User: A lone tyrosine stands among the strands of this site on a Flavobacteriales single-stranded DNA-binding protein. What does a nanobody need to bind there?

The target is: MAGSINKVILVGNLGKDPELLNFENGGSILKFAIATSENYLDKEGFKKEKTEWHNIVFRSPKMIEIGQKYLKKGDKIYVEGKIRSSQWVDNNNQNRYSFEIAADSMTMLGSKHNNFQKNETQDVKDSAKDDLPF

The starting nanobody is: QVQLQESGGGLVQAGGSLRLSCAASGRTISAYTMGWYRQAPGKERELVATIFTVGITNYADSVRGRFTIARDNAKNTVYLQMNSLNPEDTAVYYCNANRFSEDDPDFGSYWGQGTQVTVSS

Backbone model:
């Protein structure tokens, strides 16, 4: 019997266009970050906003194809998946940790992304450099 | 595949109410994010309300507090209750069932034909 649950559900906005990563052993992933924000009152009654960034990964070929074709910076998305941790050694020989959401399903919430029947010539290339937590 | 049929549109005076229905067939709506969109003449289609599979709802700012989305899985139907209508709500209203999943290629995005709502002043 399963004694644990690993489930993540998020609604948020993409911080930049997704990035396709190809590995030497032939696998691929599509990566992007989404932002979630909360408003709250501090002890003095002032409104504050807290933004959290979440690293999302698509690993299945179908999810990669749809995400690469339709997801763009600023888009609002609903995802379901599992939290995963990663550890690696960087170019300075230091251990790094990250957490990612391995998404197994999604819903696109923008009006432009729900138009799958029309041919759209879209250049998803974005030359801007990005400092997001990927 | 899922097929969607909207109903309940019509002509109503400002301040009035309408309830739209979206009946689904082919697959159960419990597995989809269900949404209502609207398109006024000369404008792009815009999101009005969403109900996610987990039951959480989301609304466009222009309708928050006036419109309520609800789903009835037993009837395979989603509703949009529209109160305090004003002329700016005039549009064709579309139902959408939306989900993309790594494990099931039959999911996707599906639209109804739409139902006209006209709000007179």

Model: Every structure and outcome here is computed, so each effect on binding is a plausible guess rather than a measurement. Numbering runs sequentially along each chain, without an antibody scheme.

That tyrosine is the target's Tyr78, which joins Val11 and Leu109 in a hydrophobic patch under the binder's CDR2. The binder's CDR3 follows the target strand from Asp104 to Met108, hydrogen bonding to its backbone. Each variant builds on the template, meaning the best design so far.

User: Assuming the F52V, S101I variant were built, would it beat the starting design at binding?

Model: Probably not; it is predicted to fall short. The binder's Phe52 in CDR2 covers that hydrophobic patch, while its Ser101 in CDR3 only grazes the target. Valine may be too small to replace the ring, but the variant has no reliable pose, and either swap could be responsible.

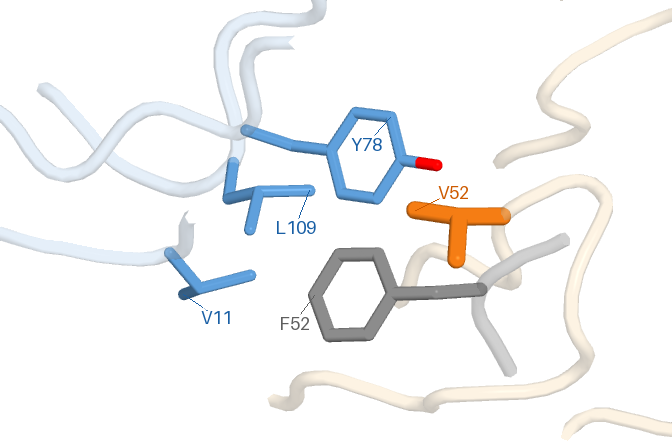
F52V beside target Val11, Tyr78 and Leu109, with the old side chain gray, the new one orange and target residues blue. These views use one predicted model apiece and draw its polar contacts as dashes; some don't hold up in repeat predictions, and the text doesn't count them.

User: Up, down or flat: how do F100I, E102D and D104N affect binding?

Model: Far down, by prediction. In the template's CDR3, Phe100 nestles against target Ile66, Met106, Met108 and Phe116. Binder Glu102 pairs backbones with target Asp104, and the binder's own Asp104 brushes target Lys62. The swaps may disturb this fit along the strand, though the variant cannot be placed with confidence.

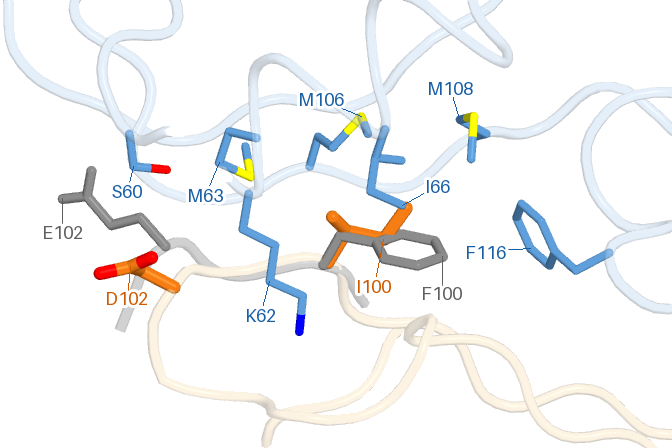
F100I and E102D laid onto the template's pose, near target Lys62, Ile66, Met106 and Met108.

User: Would you expect F52W with F100Q to help the binder engage?

Model: No, they are expected to hinder it severely. Both binder phenylalanines rest on hydrophobic target surfaces. Tryptophan is bulkier and glutamine is polar, so either could be a poor match, but no dependable pose shows what they do.

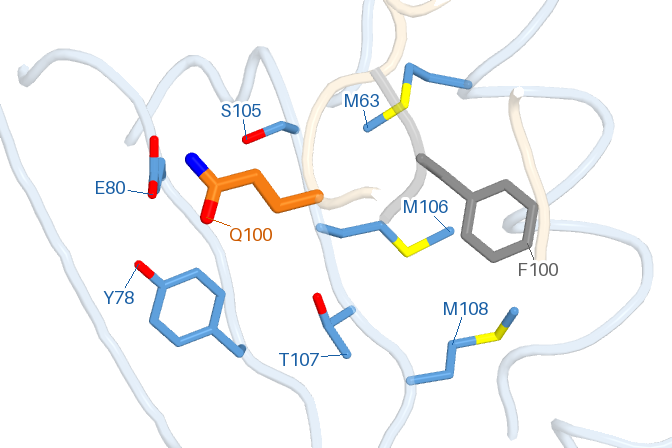
F100Q laid onto the template's pose, near target Met106, Thr107 and Met108.

User: Would a variant with N58D and N98L outbind the template?

Model: Probably not; the prediction puts it far behind. Binder Asn58 in CDR2 just reaches target Lys76, while binder Asn98 in CDR3 hydrogen bonds with target Thr107 and the Met108 backbone. Leucine's side chain cannot hydrogen bond, which may matter, although the new pose is uncertain and the aspartate could contribute.

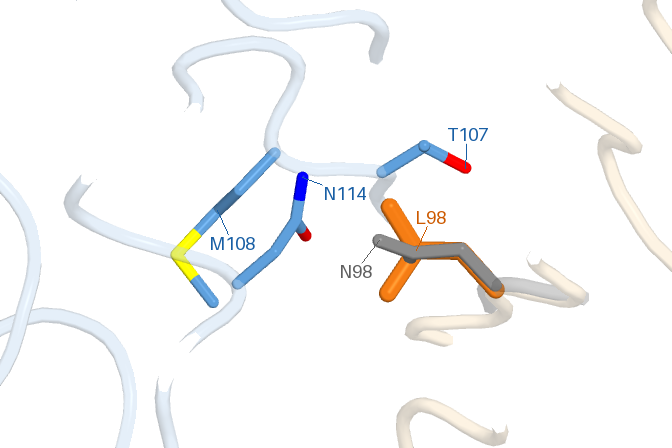
N98L laid onto the template's pose, near target Thr107, Met108 and Asn114.

User: Up, down or flat for T53K with N98Q?

Model: Up, in the prediction, and this becomes the template. Binder Gln98 keeps the hydrogen bond to the target's Met108 backbone and lies against both Thr107 and Met108. In CDR2, Lys53 gives up threonine's hydrogen bonds to target Tyr78 and Glu80 and hardly meets Glu80. Elsewhere, the binder's Phe107 settles onto the target helix at Lys62, Met63 and Ile66. The added packing may outweigh the lost bonds, but the credit belongs to the pair.

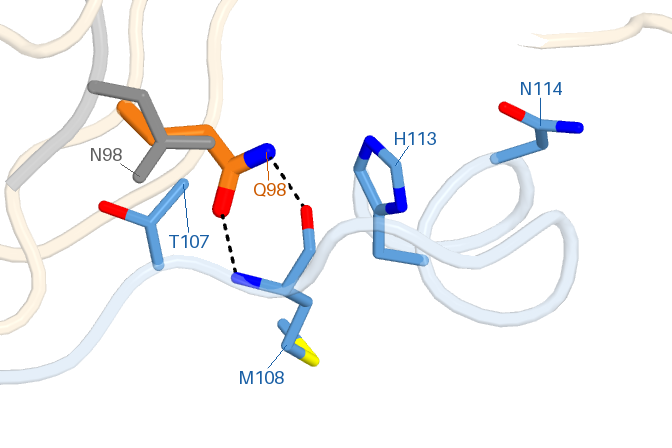
N98Q beside target Thr107, Met108, His113 and Asn114.

User: Should F52Y with Q98L help engagement?

Model: No, predicted engagement drops sharply. Tyrosine brings a hydroxyl to the binder ring covering target Val11, Tyr78 and Leu109, and leucine removes the amide that bonds to the target's Met108 backbone. No trustworthy pose emerges, but both variants with leucine at binder position 98 fare badly.

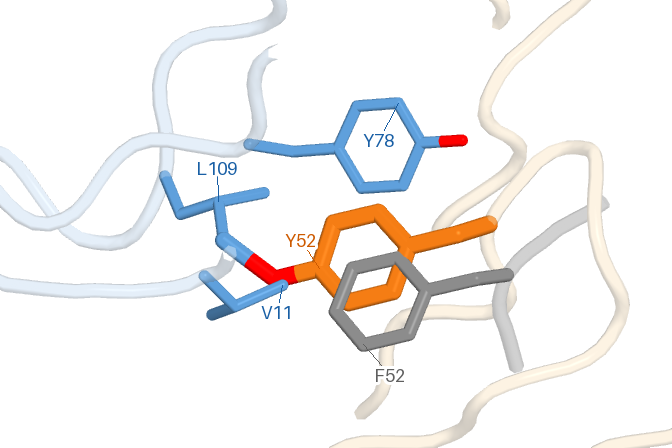
F52Y beside target Val11, Tyr78 and Leu109.

User: If the F100Q, E102Y variant were built, would it beat the template?

Model: Probably not; its computed binding is far weaker. Binder Gln100 hydrogen bonds to the target's Met108 backbone, but loses phenylalanine's contacts with target Ile66 and Phe116 and the backbone pairing with Met106. Binder Tyr102 leans on target Ser60 and Lys62 and no longer pairs with Asp104. The binder shifts, and new contacts from its framework Tyr37 apparently cannot make up for the lost strand pairing.

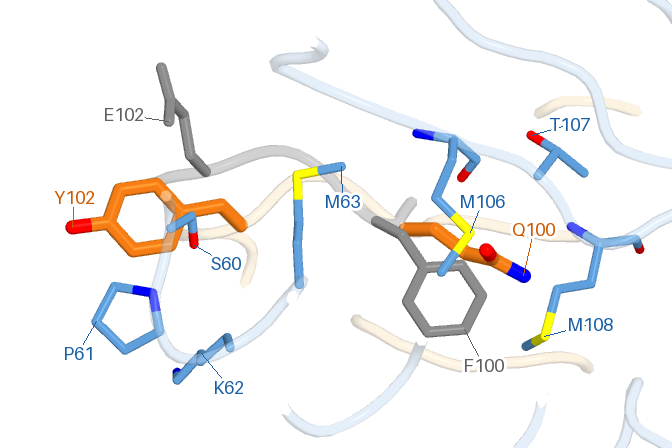
F100Q and E102Y near target Ser60, Lys62, Met106 and Met108.

User: Does binding go up, down or stay flat with F100L, S101V and S109E?

Model: It is predicted to go up, and all three CDR3 swaps enter the template. Binder Leu100 keeps the backbone pairing with target Met106 and still touches Met106 and Met108, as suits a hydrophobic side chain. Where the serines made only glancing contact, binder Val101 rests on target Ser105, and binder Glu109 hydrogen bonds to target His113 and lies against it and Phe116. As the pose shifts, binder Glu102 also escapes the nearby negative charge of target Asp104. Any of these could contribute.

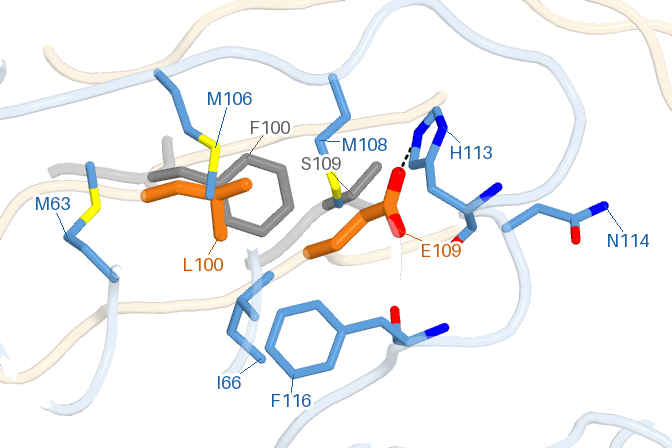
F100L and S109E near target Met106, Met108, His113 and Phe116.

User: Would you expect T33S with E102A to help?

Model: Yes, they are predicted to help, and both carry forward. In CDR1, Ser33 retains threonine's hydrogen bond and contact with target Thr107. Binder Ala102 loses touch with target Ser60 but keeps the backbone pairing with Asp104, which needs no long side chain. Removing an acid near that aspartate might help, yet the close repulsion is already gone, so the contacts do not clearly explain the gain.

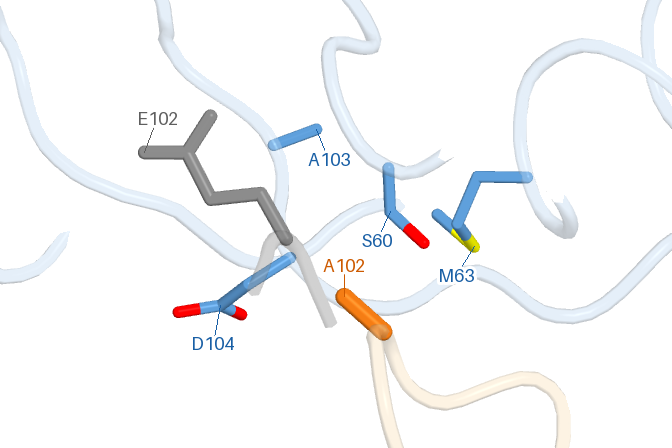
E102A beside target Ser60, Met63, Ala103 and Asp104.

User: Assuming I29V and K53T were made, would that variant bind better than the template?

Model: Probably not; they are modelled as about even, so the template stays. Binder position 29 in CDR1 has no lasting target contact with either side chain. At binder position 53, threonine skims target Glu80 just as lysine does, without regaining its earlier hydrogen bonds. The lysine therefore seems dispensable here.

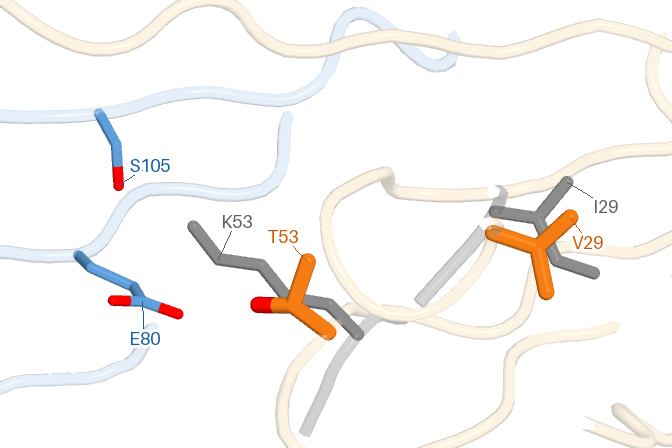
K53T and I29V, with target Glu80 and Ser105.

User: Up, down or flat for G26R, F52I and Q98H?

Model: Steeply down, by prediction. Binder Phe52 spans target Val11, Tyr78, Thr107 and Leu109, whereas Ile52 reaches only Tyr78. Binder His98 still touches target Thr107 but loses glutamine's contact and hydrogen bond with Met108. The binder's Tyr37 and Leu100 also let go of that methionine, and its Arg26 in CDR1, like the glycine, finds no steady partner. Loosening both the patch and the strand plausibly explains the drop.

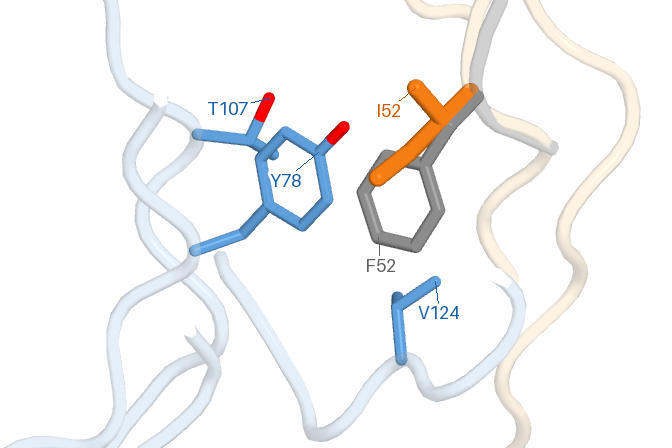
F52I with the old binder laid onto the new pose, near target Tyr78, Thr107 and Val124.

User: Would S33G with D103G help the binder engage?

Model: No, they are expected to hinder it greatly. Binder Gly33 lacks the hydroxyl of serine and loses the hydrogen bond to target Thr107. Position 103 in CDR3 only brushes target Ser60 either way, but glycines may make both loops floppier. In the shifted pose, binder Val101 leaves target Ser105, and a new salt bridge from binder Lys53 to target Glu80 does not rescue the variant.

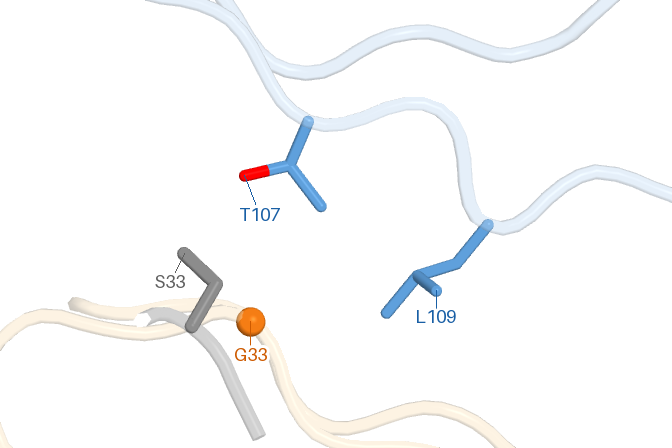
S33G beside target Thr107 and Leu109.

User: Would a variant carrying I29V, V54T and N58L beat the template?

Model: Probably not; predicted binding is about level, and the template is kept. In CDR2, Thr54 gains a hydrogen bond to target Tyr78, which valine merely grazes, while Leu58 loses the one that the template's Asn58 now makes to target Lys76. Binder Ile56 picks up target Ile9, and binder Val29 stays out of contact. The gains and losses may cancel.

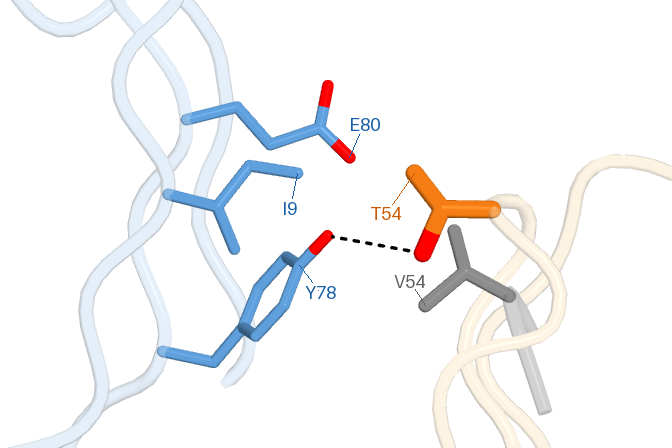
V54T beside target Ile9, Tyr78 and Glu80.

User: Up, down or flat: what do Q98R and E109I do to binding?

Model: Down, by a large predicted margin. Binder Arg98 keeps the bond to the target's Met108 backbone but loses contact with Thr107. Binder Ile109 gives up glutamate's contact with target Phe116, and binder Leu100 slips off target Met108. Arginine may be too long for this spot, though the two swaps cannot be judged separately.

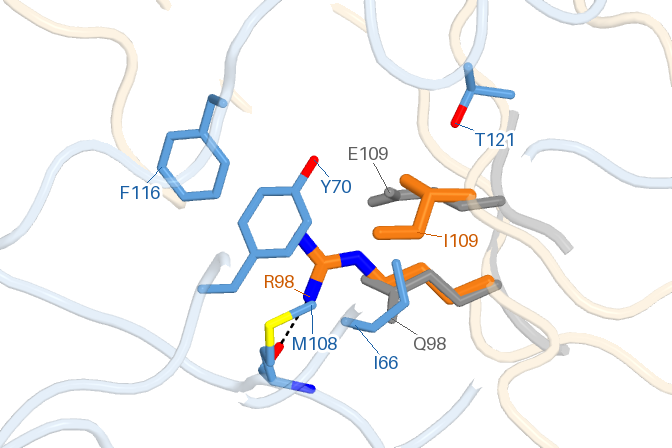
E109I and Q98R with the old binder laid onto the new pose, near target Met108, Phe116 and Thr121.

User: Do you expect A31R with L100F to help?

Model: No, modelled engagement seems unaffected, so the template stands. Position 31 in CDR1 makes no steady contact before or after. Binder Phe100 keeps leucine's contacts and regains target Ile66 and Phe116, while binder Val101 loses target Ser105. Leucine and phenylalanine both appear to suit this hydrophobic surface.

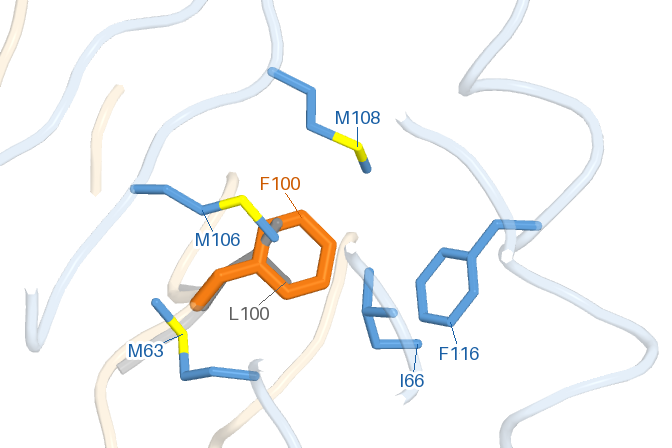
L100F among target Ile66, Met106, Met108 and Phe116.

User: If G26R and G108L were built in, would the variant beat the template?

Model: Probably not; it is predicted to bind less well. Binder position 26 again has no steady contact. In CDR3, Gly108 lightly touches target Phe116, and Leu108 loses even that. The pose shifts, adding some contacts but parting binder Leu100 from target Met108 and binder Phe107 from target Met63. Glycine may permit a loop shape that leucine resists, though the arginine could also be at fault.

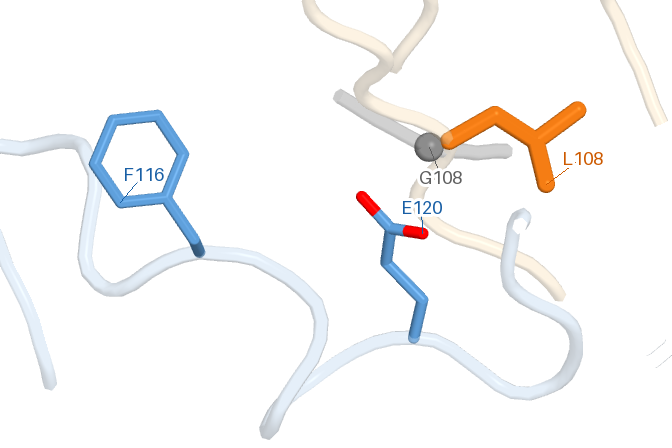
G108L near target Phe116 and Glu120.

User: Which design comes out best overall?

Model: It is the template carrying T33S, T53K, N98Q, F100L, S101V, E102A and S109E. It is predicted to bind far better than the start, with a confidently modelled interface.

Its sequence is: QVQLQESGGGLVQAGGSLRLSCAASGRTISAYSMGWYRQAPGKERELVATIFKVGITNYADSVRGRFTIARDNAKNTVYLQMNSLNPEDTAVYYCNAQRLVADDPDFGEYWGQGTQVTVSS

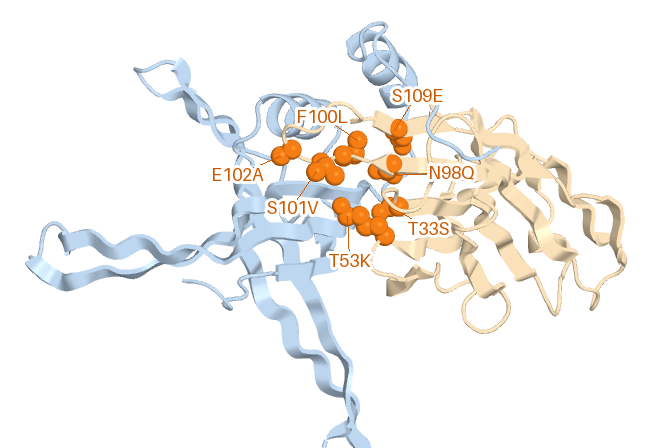
The whole final complex, with the target pale blue, the binder pale orange and side chains that differ from the start as orange spheres.

User: What does this target want from a binder?

Model: The predictions favor a CDR3 that pairs backbones with target Asp104 and Met106, with hydrophobic cover nearby. On the binder, that means leucine or phenylalanine at 100 against the target's methionines, while alanine suffices at 102. They favor an amide at binder position 98 for the target's Met108 backbone, a small hydroxyl side chain at binder position 33 for target Thr107, and binder Phe52 over the patch around target Tyr78. Binder Phe107 on the target helix and binder Glu109 against target Phe116 extend the interface, while binder positions 29, 31, 53 and 54 look tolerant.

The predictions lean against replacing the binder's Phe52, putting glutamine or isoleucine at 100, putting leucine, histidine or arginine at 98, adding glycines at 33 and 103, or enlarging Gly108. Each of those swaps comes in company with others, so these cautions remain inferences.